Target, a YfbM family protein: MSLYFHLRAVPPPALRNSATWFQRLFEDDWDTVRRRLDRHLDEMLDQRYADQHALYAGQAQDGPQADVVLGGRPVTHPVPEHPPFLILTAAQVTRVADYLGSTGFETLWRALPATAPPEPEVHSILAAAHRDLTAFYTRTAKYGDAVVKCLLR

Starting design, an 86-residue minibinder: MSEKEREALERVERLFEELKEAIKSGASAEEILRIARELKDAANELLEVSEAGTENRQRAKRVSFQASSVINSGGNIPYERFVANQ

The site combines the target's acidic D42, E43 and D132, a hydrophobic patch around Y4, W30 and M44, and a loop carrying D28 and D29. The binder meets it mainly with helix 3 and its C-terminal tail. All structures and binding effects described here come from computation, not measurement. Mutations are always in the binder, and each candidate is compared with the parent sequence, the best design so far.

## Candidate 1

Binder K61 forms salt bridges with target E43 and D132, while N85 hydrogen-bonds to target R8 and the L25 and D28 backbone. What do K61R and N85D do?

Result: They are predicted to impair binding severely and are dropped. No reliable pose emerges, so contacts cannot show which is responsible.

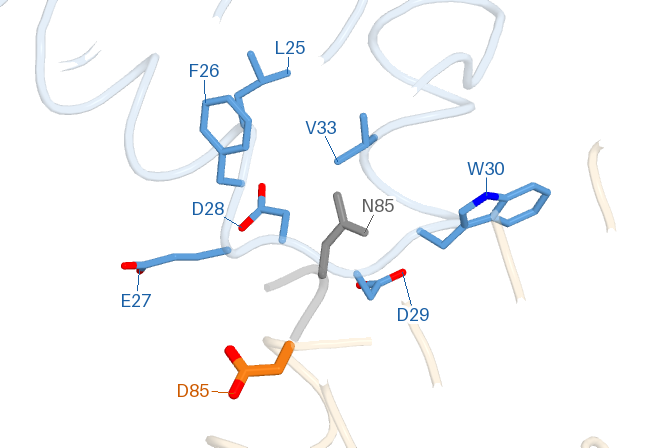
N85D, with the old side chain gray, the new one orange, and target residues including D28, D29 and W30 blue. In every panel, a dashed line is a polar contact in that particular model; the text goes by what most predictions agree on, which may be fewer bonds.

## Candidate 2

Binder F65 rests against target Y4, M44 and D46; S68 grazes target S2, and Q86 target F26, E27 and L152. How do F65Q, S68F and Q86L fare?

Result: Predicted affinity is far lower, and the parent sequence stays. The binder cannot be placed with confidence. Losing the ring at 65 is a plausible cause, though it is not tested alone.

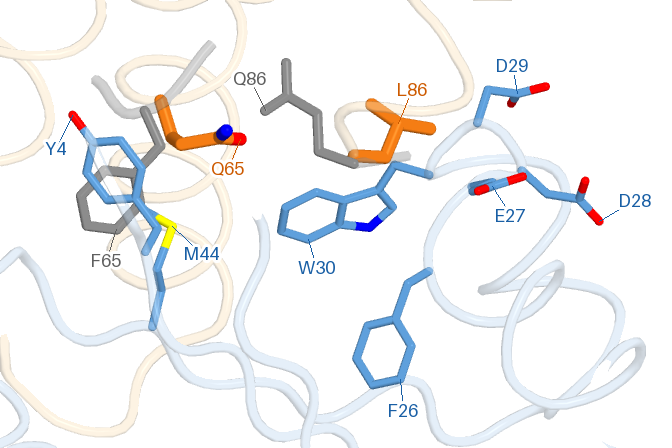
Q86L and F65Q with target Y4, F26, E27 and M44.

## Candidate 3

Binder Q58 hydrogen-bonds to target D42, N72 brushes target M1 and S2, and E80 has no stable contact. What follows from Q58R, N72D and E80K?

Result: The modelled interaction gets stronger, and all three are kept. R58 forms a salt bridge with target D42, despite lying near target R139, which loses its hydrogen bond to binder G53. D72 meets target M1 and hydrogen-bonds to S2. Either new pairing could explain the gain.

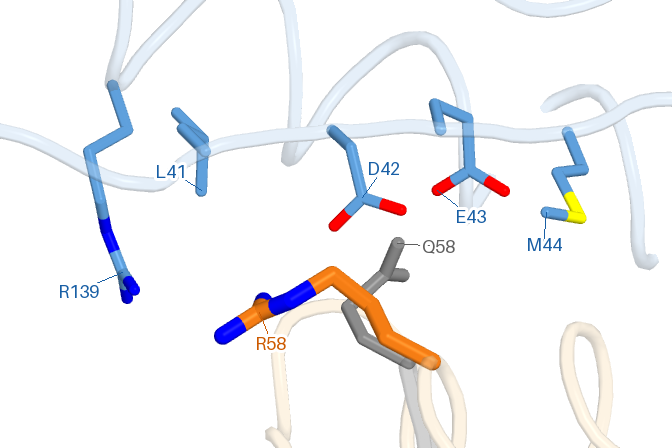
Q58R with target L41, D42 and R139.

## Candidate 4

In the new parent sequence, neither S69 nor N85 holds a lasting target contact. What happens with S69Q and N85H?

Result: The pair is predicted to improve binding and is carried forward. Q69 hydrogen-bonds to the backbone of target R153, H85 skims target F26, and binder K40 gains a hydrogen bond to target Y4. Glutamine's longer reach may contribute.

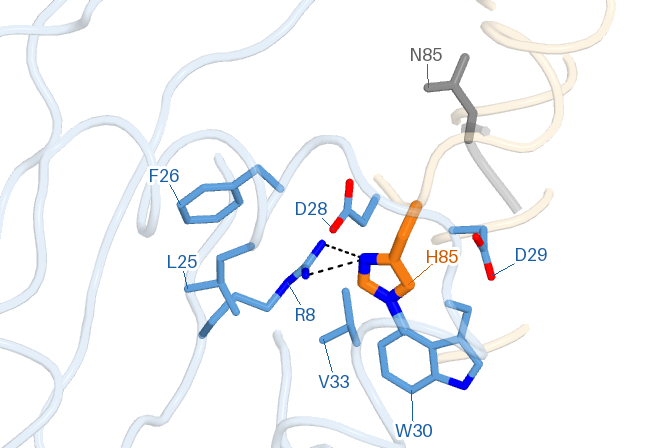
N85H with target F26, D28 and W30.

## Candidate 5

Binder R62 lies against target W30 and pairs with D42, while H85 skims target F26. What is the effect of R62L and H85F?

Result: They are predicted to be strongly deleterious and are discarded. L62 contacts target M44, and F85 target H6 and L152. This hydrophobic packing probably cannot repay the lost salt bridge, although the bond from binder K40 to target Y4 also disappears.

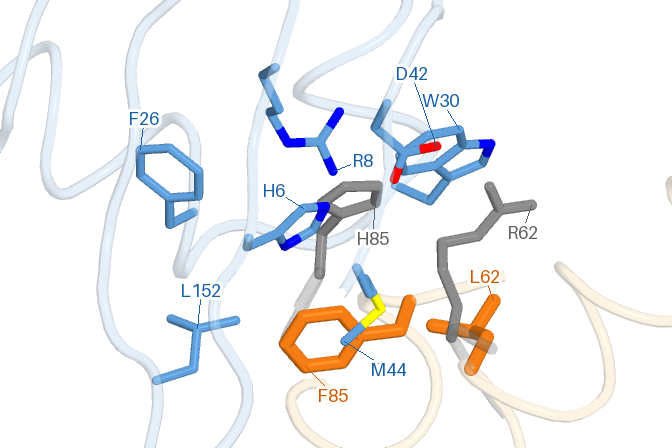
H85F and R62L with target H6, W30, D42, M44 and L152.

## Candidate 6

Binder S64 and H85 make only glancing contact with target Y4 and F26, respectively. Do S64H and H85Q matter?

Result: Predicted affinity is about the same, so the parent sequence stands. Neither new residue engages the target steadily, and binder K40 loses its bond to target Y4. The replaced side chains apparently contribute little.

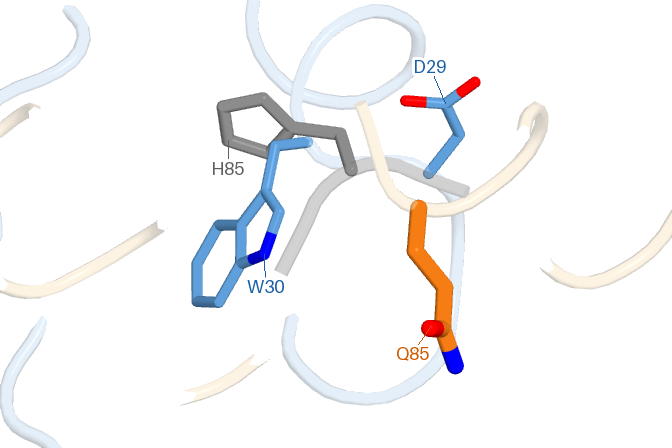
H85Q with target D29 and W30, the old binder overlaid on the new pose.

## Candidate 7

Binder E55 has no stable partner, whereas F65 nestles among target Y4, H6, M44, L152 and R153. How do E55R and F65Y compare?

Result: The mutations are predicted to be neutral and are not kept. R55 stays unengaged, and Y65 retains target Y4, M44 and L152, suggesting that either aromatic ring suits this patch.

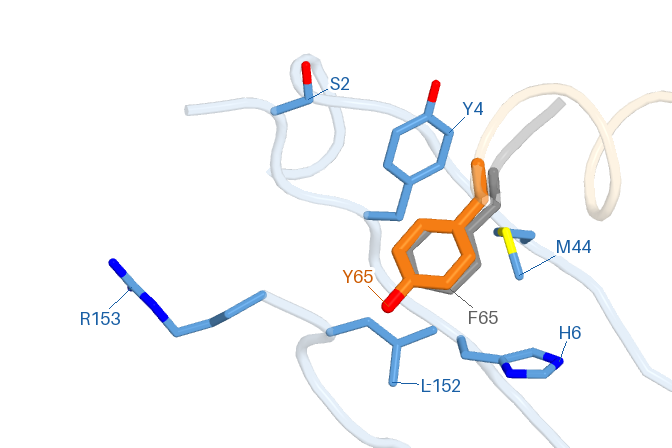
F65Y with target Y4, H6, M44 and L152.

## Candidate 8

Binder R58 and R62 form salt bridges with target D42, as K61 does with target E43 and D132. What comes of R58A, K61Q and R62K?

Result: The modelled interaction gets much weaker, with no dependable pose, and the candidate is set aside. Removing positive charge opposite the acidic residues is a likely cause, but the individual effects cannot be separated.

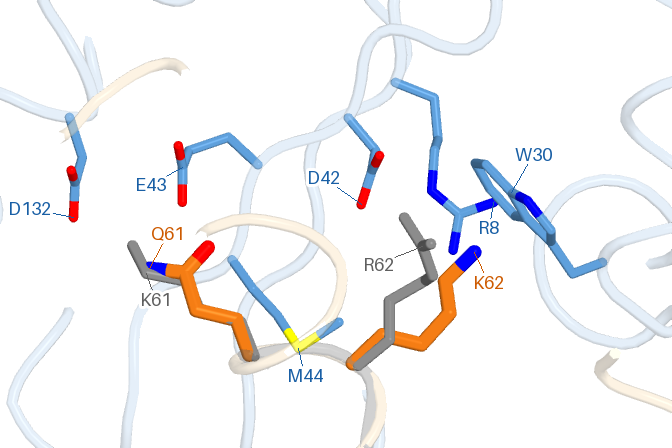
K61Q and R62K with target D42, E43 and D132, the variant overlaid on the earlier pose.

## Candidate 9

In the binder's tail, H85 grazes target F26 and Q86 has no regular contact. What do H85R and Q86N change?

Result: Predicted binding is essentially unchanged, and the parent sequence remains. R85 only brushes target E27, and N86 target D29 and W30, probably too lightly to matter.

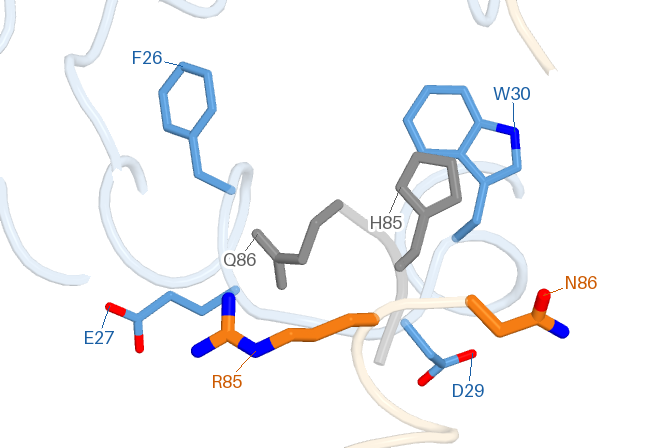
Q86N and H85R with target F26, E27, D29 and W30, the old binder overlaid on the new pose.

## Candidate 10

Binder Q66 lacks a steady partner, and H85 still grazes target F26. What about Q66K with H85N, which restores the starting asparagine?

Result: Together they are predicted to boost binding, and both are adopted. N85 hydrogen-bonds to target H6, rests on F26 and pairs backbone to backbone with D28. Binder R81 also gains a bond to the backbone of target R153. Firmer anchoring of the tail may explain the gain, though K66, without a stable contact, could help through its charge.

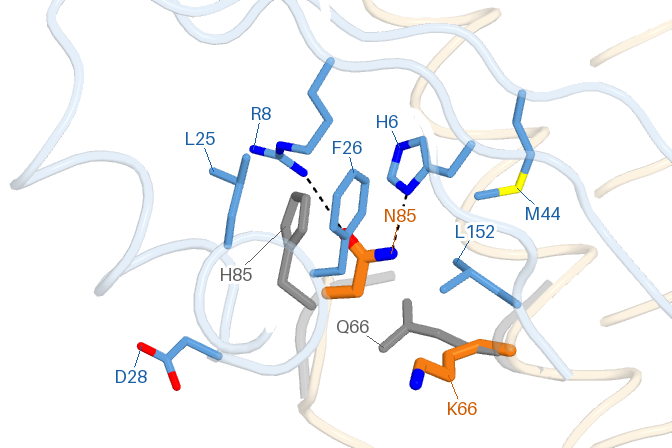
H85N and Q66K with target H6, F26 and D28.

## Candidate 11

Binder A52 sits against target R131 and D132, and N85 holds target H6, F26 and D28. Where do A52E and N85R lead?

Result: Predicted affinity is much lower, and neither is retained. Salt bridges do form, from E52 to target R131 and from R85 to target D42. However, R85 approaches the positive target R8, and binder K40 and S64 lose hydrogen bonds to target Y4, which may outweigh those gains.

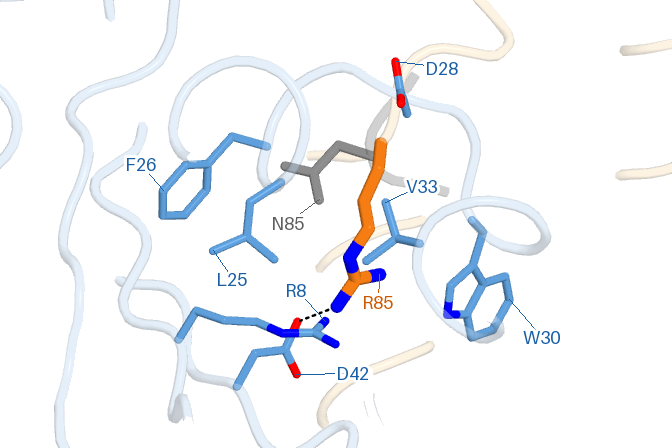
N85R with target R8, D28, W30 and D42.

## Candidate 12

Binder L19, in helix 1, has no steady target contact; S68 brushes target S2 and Y4; Q69 bonds to the backbone of target R153. How do L19A, S68N and Q69E perform?

Result: The set is predicted to be beneficial and enters the parent sequence. N68 hydrogen-bonds to target Y4 as binder K40 lets go of it, while A19 and E69 have no stable partners. Binder R62 gains packing with target M44, and F65 with target L45, so helix 3 may be better seated.

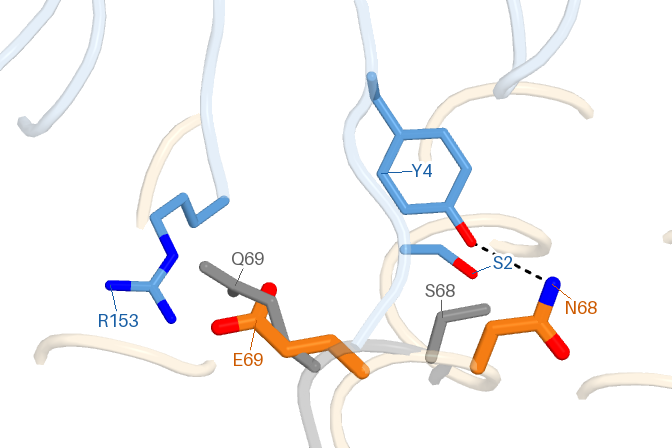
S68N and Q69E with target S2, Y4 and R153.

## Candidate 13

Binder G53 skims target A135 and R139, R62 engages target W30, D42 and M44, and N85 now bonds to target R8, D28 and W30. What happens with G53W, R62Y and N85M?

Result: They are predicted to diminish binding sharply and are dropped. The pose shifts, with W53 lying against target L41, A135 and R139. Y62 has no lasting contact and M85 only grazes target F26 and E27, so the added packing probably cannot replace the lost polar anchors.

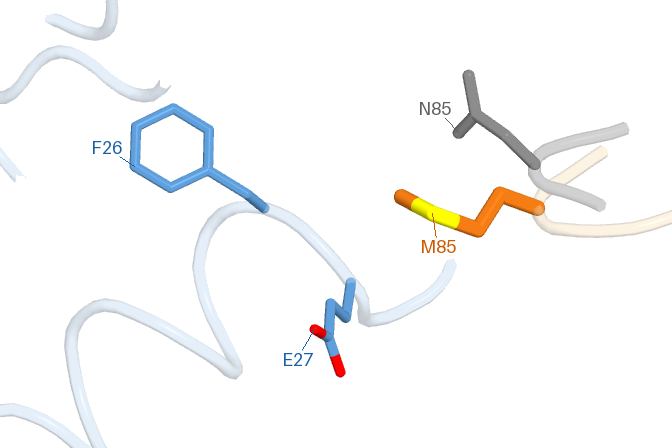
N85M with target F26 and E27, the old binder overlaid on the new pose.

## Candidate 14

Binder E55 lies near the like-charged target D42, R62 pairs with that aspartate and touches target W30 and M44, and N85 bonds to target R8, D28 and W30. What do E55K, R62K and N85D bring?

Result: The modelled interaction becomes far weaker, leaving the parent sequence in place. K55 is unengaged. K62 keeps the salt bridge but leaves target W30 and nears the positive R8. D85 pairs with target R8 but loses the bonds to D28 and W30. Either loss could matter.

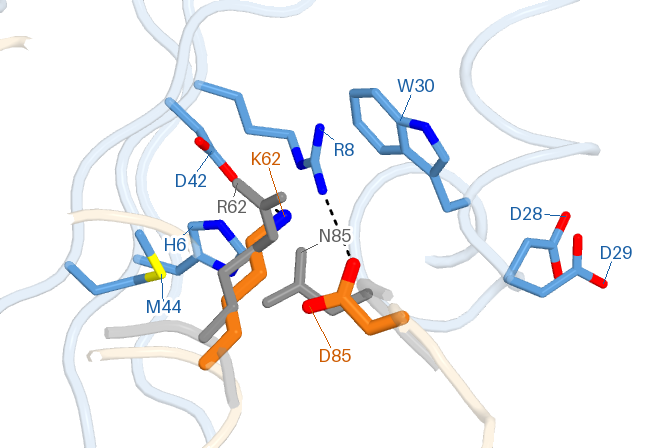
N85D and R62K with target R8, D28, W30 and D42.

## Candidate 15

With binder E55 again near target D42, and N85 bonded to target R8, D28 and W30, what do just E55R and N85D do?

Result: This pair is predicted to impair binding greatly and is rejected. R55 has no steady contact, and D85 again trades its hydrogen bonds for a salt bridge to target R8. Since E55R appears tolerated in candidate 7, suspicion falls on N85D, whose charge may sit poorly beside target D28 and D29.

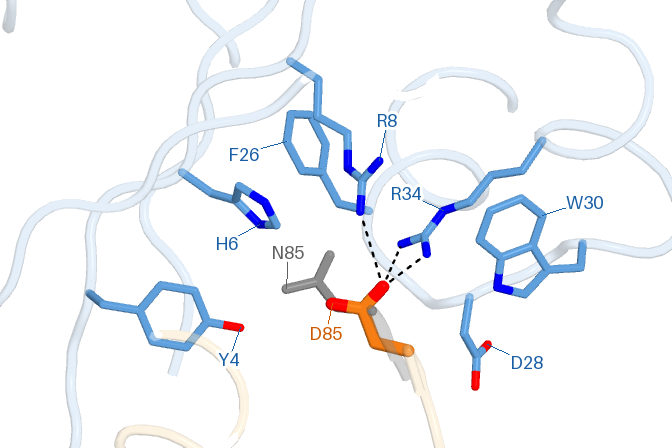
N85D with target R8, D28 and W30.

## Candidate 16

Binder R58 touches target L41 and pairs with D42, K66 has no stable partner, and D72 now only brushes target M1 and S2. What follows from the reversions R58Q, K66Q and D72N?

Result: Predicted affinity is far lower, and the parent sequence is retained. Q58 hydrogen-bonds to target D42, Q66 is unengaged, and N72 grazes target M1. Losing the salt bridge at 58 is a likely contributor, though it is not isolated.

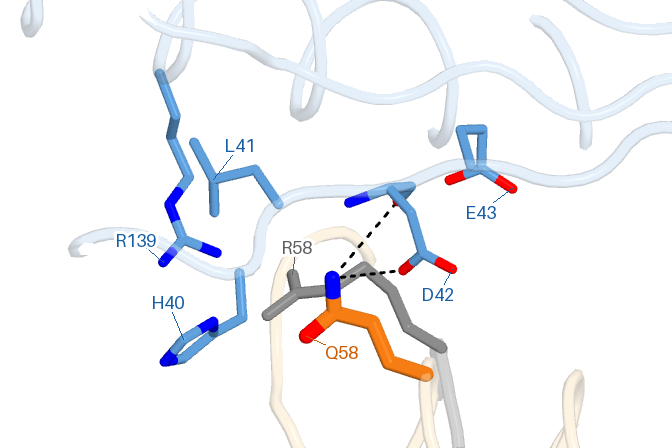
R58Q with target L41, D42 and R139.

## What does this target want from a binder?

The best design is candidate 12, with a confidently modelled interface and far stronger predicted binding than the start. It carries L19A, Q58R, Q66K, S68N, S69E, N72D and E80K.

Final sequence: MSEKEREALERVERLFEEAKEAIKSGASAEEILRIARELKDAANELLEVSEAGTENRRRAKRVSFKANEVIDSGGNIPYKRFVANQ

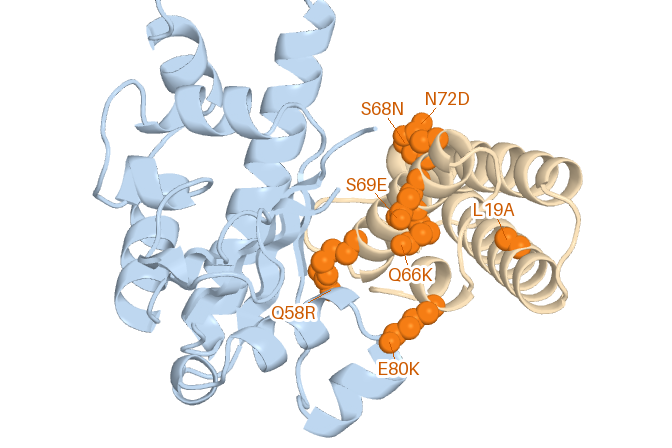
The final complex, with the target pale blue, the binder pale orange, and side chains that differ from the start as orange spheres.

The predictions favor a positive face on binder helix 3: R58 and R62 at target D42, K61 at target E43 and D132, and R57 at target D132. They also favor an aromatic ring at binder 65, phenylalanine or tyrosine, over target Y4 and M44. Asparagine suits binder 68, bonding to target Y4, and binder 85, tying the tail to target R8, D28 and W30.

They disfavor combinations that remove positive charge from 58 or 61, replace R62, lose the ring at 65 or put aspartate at 85. Because every candidate mixes mutations, these preferences are inferences. Added bulk or a new salt bridge is no assurance of higher predicted affinity when existing anchors are lost.